User: The target is a TerB family tellurite resistance protein from Oscillatoriales.

Target sequence: MEPNLDKTLLAFLLALYHLEPKLTDDELYALEELGEALDDEWVGEELNLIADIEAIAAANPTLNQLYQEALTKLAPLNLEQLHQGLPSPAQLEALLGVSATSRGYVPQGEPTQKTNEVVNLSRMVMTRDRPEKDVKKIDELGRYWELPPVPMF

Starting minibinder: QSLIEQIRLKMRRRAIRQAIKRALANGEDALAVLMRLFRETTNPEIRAFIQRQYIRVQRHLARKNQ

Backbone model:
């Protein structure tokens, strides 16, 4: 089993997308902290971030069930397939009402840290007041779950 | 900046996040912990990080008291 931050994050977002109960205040704080870590210098922190994500899921049985189902669905996909169905940054800014560069952004080292679509999506969702509500605005996540993992081309 | 210094900064931020998490879980004064850590560090990146965490914790505690 090889750790993969992109799969872990996307599976967690899909779990949030399908979650019906509200998150608790402690869960909201944990997600905001995770979003802060993703906005910080996260390169080299992948295993710690994966562990943090899984701890949040493990503490909430409903969320964890959805998370494990999402992991199973994402398991056969490669990185290109994981990213192919995601909205662009401009679409996310329009949907969530935030600028990708306006919430305490500090220029960091390599730009590739800021261009990972799954990480950017996760950061933008996890720092919302109600991530479990705002994630549902991203229609691509709902259809992503129901479409074949490999797009027809 | 050297790779060693980048690693030290990342480890320091992680340690601070864990200290906050422990303080909140134990019902301790996380804001006091952050103030002490701020006084103890001179690195401007870590000081800025601590200030951001202070605001986050302050906001979180205000929400729980509503």

All structures and binding outcomes here are predicted rather than measured.

What does V33I, in the binder's helix 2, do in the first trial?

Advisor: Predicted binding is essentially unchanged. Neither valine nor the larger isoleucine keeps steady contact with the target. The starting design remains the parent sequence, the best so far, against which changes are judged.

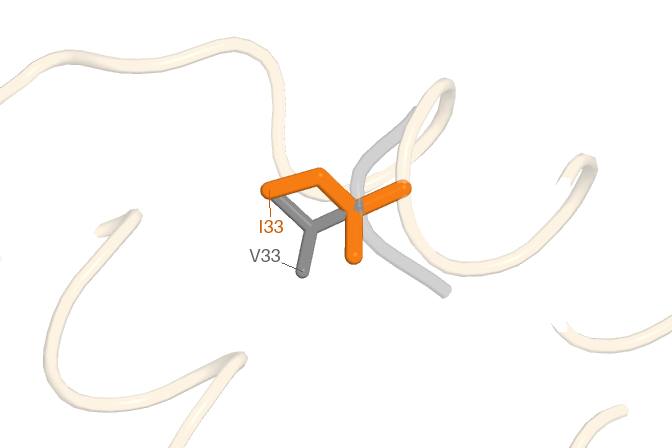
V33I, with the old side chain gray and the new orange; target residues, otherwise blue, are too distant to appear. Dashes in these pictures mark polar contacts in a single prediction; the discussion ignores those that don't recur across predictions.

User: What about R56Y in helix 3?

Advisor: It ranks lower. The arginine lies against target Y29, E32, E33 and E36, forming a salt bridge with E32. With tyrosine, the binder cannot be placed reliably, so this acidic patch probably favors a positive charge.

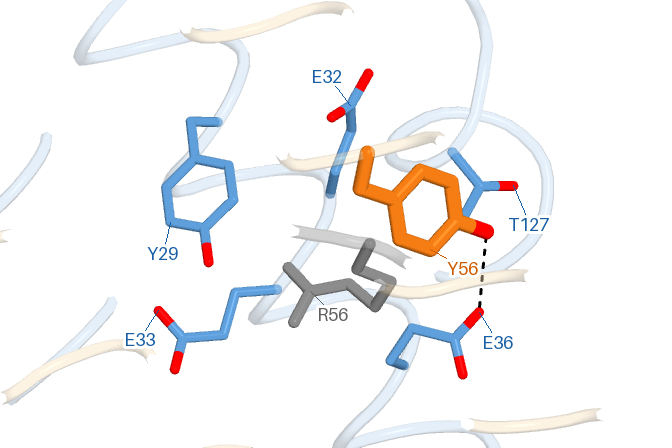
R56Y beside target Y29, E32, E33 and E36.

User: And R17Y in helix 1?

Advisor: Predicted binding is reduced. Binder R17 rests on target E33 and A37 and pairs with D40. The variant's placement is uncertain, but losing that charge pair is a plausible cause.

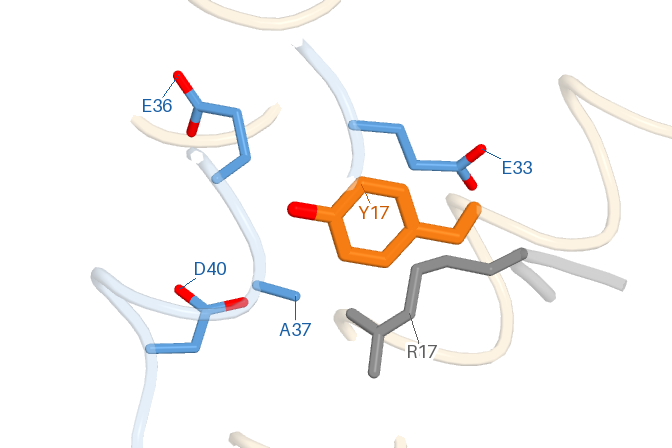
R17Y with target E33, E36, A37 and D40.

User: How does R52Y in helix 3 fare?

Advisor: It ranks about the same and is not kept. The arginine only grazes target E36 and D40, so there may be little to lose. However, the variant has no dependable binding arrangement, leaving tyrosine's contacts unknown.

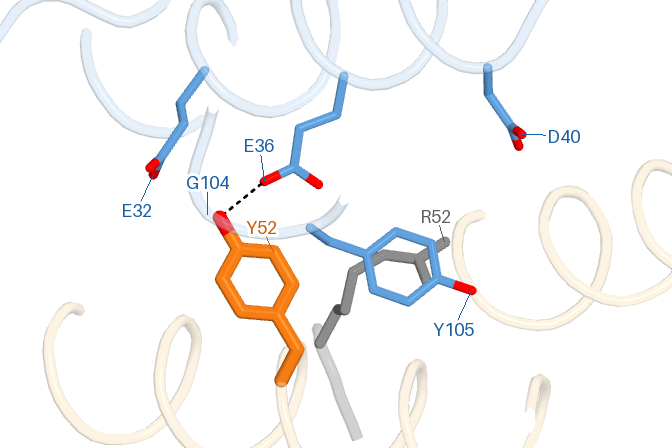
R52Y near target E36, D40, G104 and Y105.

User: What happens with Q6R in helix 1?

Advisor: This change is predicted to be advantageous and enters the parent sequence. Glutamine has no lasting target contact, whereas the longer, positive arginine forms a salt bridge with target E41, which likely explains the gain.

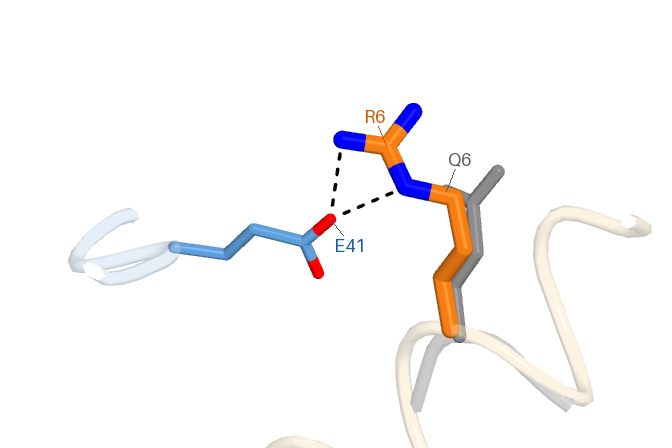
Q6R and target E41, with the old binder laid onto the new pose.

User: What does H60V do in helix 3?

Advisor: It makes the design far less likely to bind, by the model. Histidine sits against target D26 and Y29 and hydrogen-bonds to D26. The variant has no reliable placement, perhaps because valine's short side chain offers neither that reach nor that hydrogen bond.

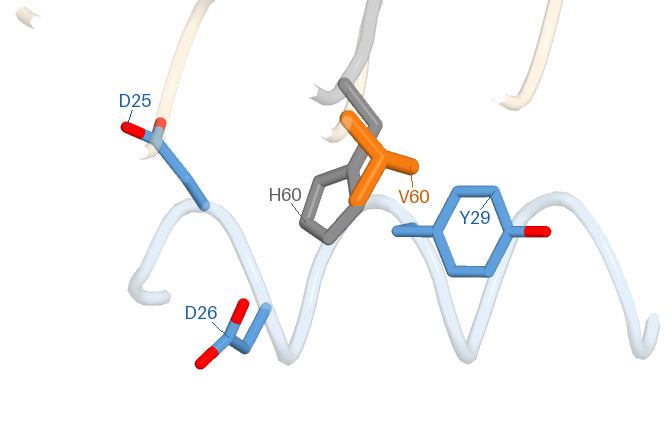
H60V laid onto the earlier design's pose, with target D25, D26 and Y29.

User: And K21Y in helix 1?

Advisor: It ranks far lower. Lysine merely brushes target D52, and the tyrosine variant yields no trustworthy complex. So faint a contact does not explain the drop, though the ring may be too bulky here.

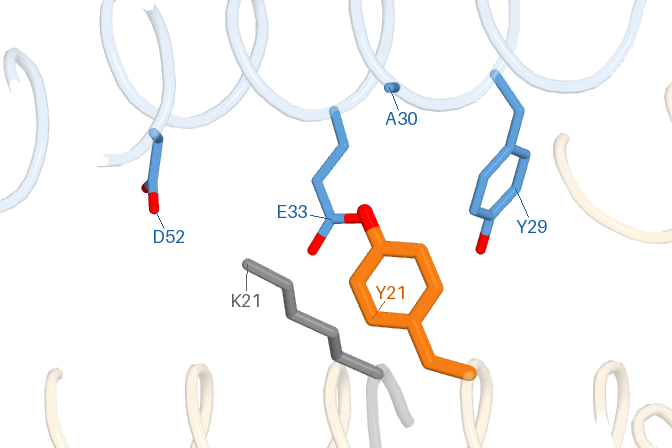
K21Y with target Y29, A30, E33 and D52.

User: What about R59V in helix 3?

Advisor: It is predicted to be tolerated, though the parent sequence keeps arginine. Valine gives up the salt bridge to target E32 and makes no steady contact of its own, suggesting that this bridge is dispensable.

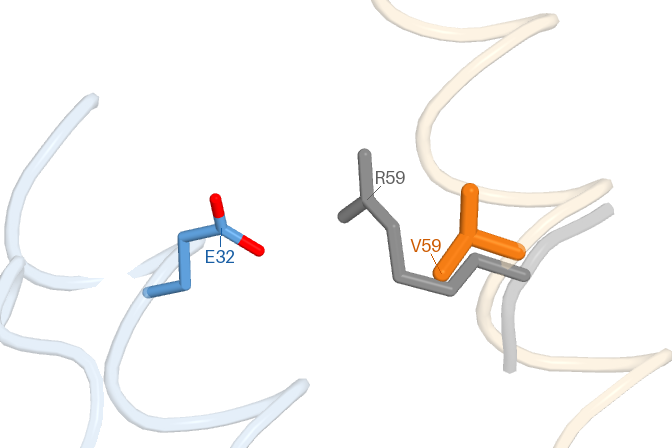
R59V beside target E32.

User: How does M11R in helix 1 turn out?

Advisor: Predicted binding is greatly improved, and M11R joins Q6R in the parent sequence. Neither side chain steadily touches the target. Elsewhere, binder K10, R14 and R52 gain salt bridges to target E41, D52 and D40 respectively, while R14 loses its bridge to E45. The benefit may be indirect, with extra positive charge suiting the acidic surface.

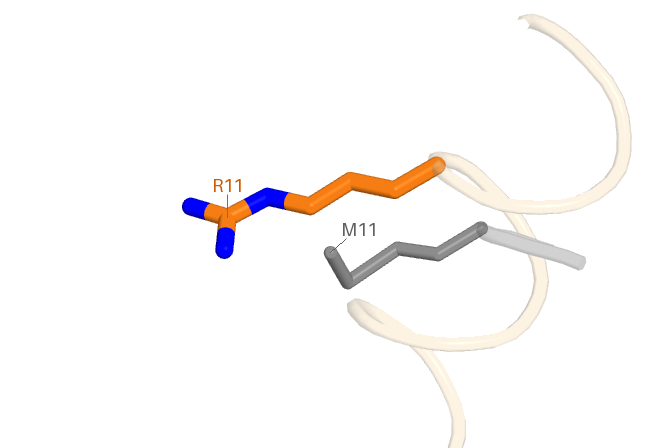
M11R, with no target residue close enough to draw.

User: What about I20Y, also in helix 1?

Advisor: It is predicted to be very damaging. Isoleucine just skims target Y29, while tyrosine presses against E33 and hydrogen-bonds to it. Binder R14 switches from target D52 back to E45, and binder K10 loses its E41 bridge. Binder R56 gains a bridge to E33 but loses its hydrogen bond to Y29's backbone. The ring apparently makes its contact at the expense of the wider interface.

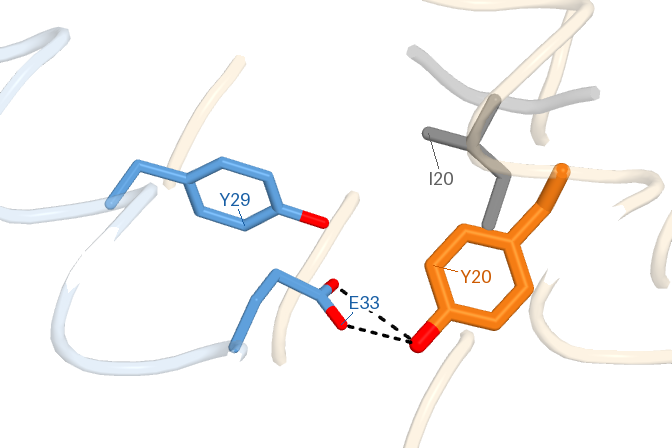
I20Y beside target Y29 and E33.

User: What does R52W do in helix 3?

Advisor: It ranks far lower. In this parent sequence, R52 bridges target E36 and D40, despite lying against the target's positive R103. Tryptophan touches E36 and G104 and hydrogen-bonds to E36, but cannot pair charges. Binder K10 loses its E41 bridge, while binder R56 gains one to E36. R52 is more engaged now, which may explain why tyrosine is tolerated in the earlier trial, although tryptophan is also bulkier.

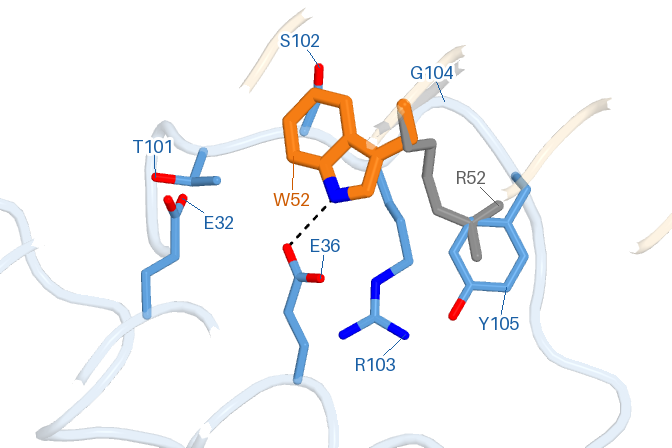
R52W near target E36, R103 and G104, with the old binder laid onto the new pose.

User: And R14K in helix 1?

Advisor: Predicted binding is sharply reduced. Arginine rests on target N48 and bridges D52, whereas lysine pairs with E45. Binder K10 also moves its bridge from E41 to E45, R17 loses packing against target E33, and R52 loses its D40 bridge, although binder Q53 gains a hydrogen bond to E36. Charge is preserved, so arginine's reach and broad hydrogen-bonding tip probably matter.

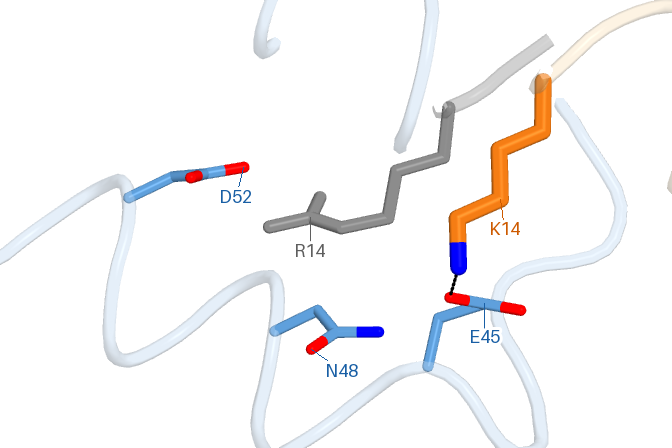
R14K with target E45, N48 and D52.

User: How about R59D in helix 3?

Advisor: By the model, this design is far less likely to bind. The bridge to target E32 disappears and aspartate finds no steady partner, while binder Q53 gains a hydrogen bond to E36. Since valine loses the same bridge harmlessly in an earlier parent sequence, repulsion from the acidic target is the likelier cause.

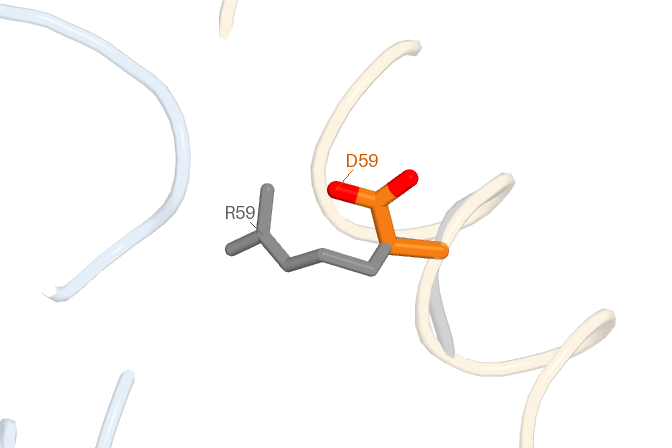
R59D, with the old binder laid onto the new pose and no target residue near enough to draw.

User: What happens with K10S/R13K/E40Q, spanning helices 1 and 2?

Advisor: The combination ranks lower. Binder K10 lies against target E41 and E45, bridges E41 and hydrogen-bonds to V43's backbone; serine only hydrogen-bonds to E41's backbone. K13 preserves arginine's packing and bridge with target D40, and binder position 40 has no steady contact either way. Binder Q53 and R56 gain polar contacts with target E36, while R52 leaves target R103. No single change can be blamed.

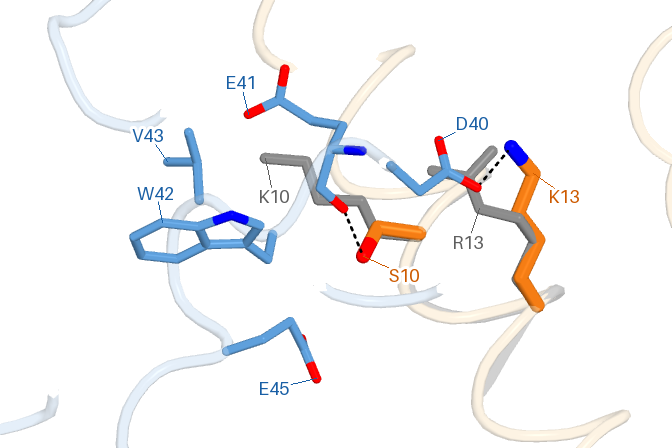
K10S and R13K with target D40, E41, V43 and E45.

User: And R6E/R14Y/K64R, across helices 1 and 3?

Advisor: Together they are predicted to be highly damaging. E6 loses the bridge to target E41. Y14 still touches target N48 but replaces the D52 bridge with a hydrogen bond, and R64 preserves the bridge to target D26. Binder K10 loses its E41 bridge and R52 its R103 packing, while Q53 and R56 gain contacts with target E36. Lost positive charge on helix 1 is a plausible cause, though this trial cannot isolate it.

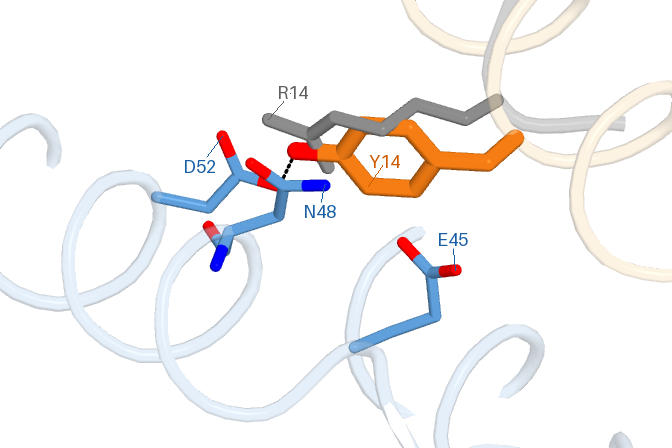
R14Y with target E45, N48 and D52.

User: What about K10A/K21A/Q53L, across the same helices?

Advisor: It ranks higher and becomes the parent sequence. A10 retains only the packing against target E45, A21 drops faint contacts with target E33 and D52, and L53 grazes target Y29 and E33 instead of E36. Binder L3 and I7 now settle against target V43, and R11 bridges E45. Binder R17's packing on E33, R52's bridge to E36 and R56's hydrogen bond to Y29's backbone are lost. Smaller side chains may let helix 1 sit closer, but the credit belongs to the set.

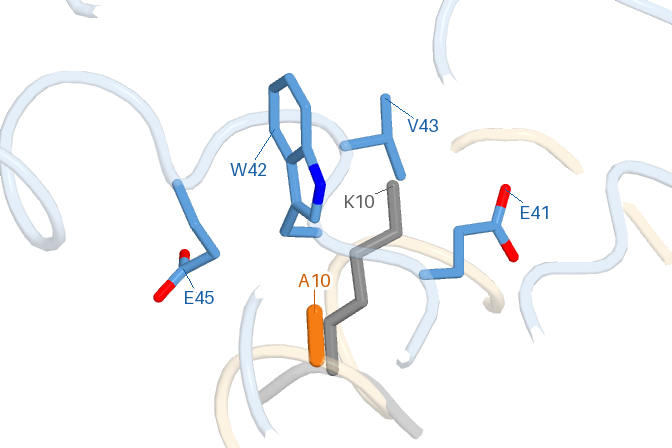
K10A with target E41, W42, V43 and E45.

User: Which design is best overall, and what does this target want?

Advisor: The design carrying Q6R/K10A/M11R/K21A/Q53L ranks far higher than the start and has a confidently predicted interface.

Final sequence: QSLIERIRLARRRRAIRQAIARALANGEDALAVLMRLFRETTNPEIRAFIQRLYIRVQRHLARKNQ

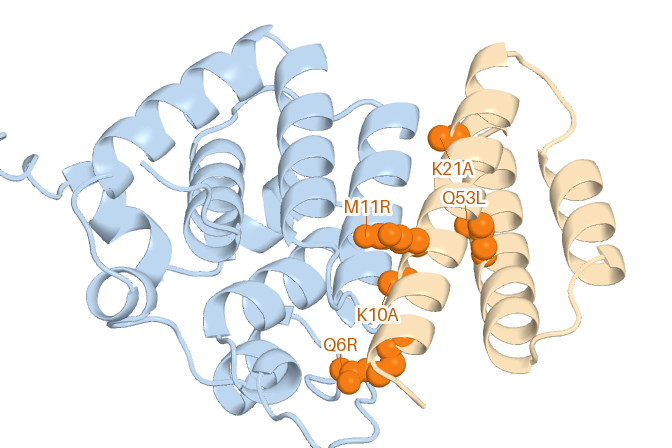
The final complex, with the target pale blue, the binder pale orange and side chains differing from the start as orange spheres.

The predictions favor a positive face on helices 1 and 3 against this acidic site. On helix 1, binder R6 pairs with target E41, R11 with E45, R14 with D52, and R17 with E33 and D40, while R13 rests on D40. On helix 3, binder R52 pairs with target D40, R56 with E33 and E36, R63 with D129, and K64 with D26. Binder R59's bridge to E32 appears optional.

Packing complements these charges: the binder's hydrophobic L3 and I7 meet target V43, while L24, V57 and H60 meet target Y29. Alanines at binder positions 10 and 21 with leucine at 53 are favored as a group.

In the binder, the predictions argue against tyrosine at 17, 20, 21 or 56, tryptophan at 52, valine at 60, negative charge at 59, and even lysine in place of R14.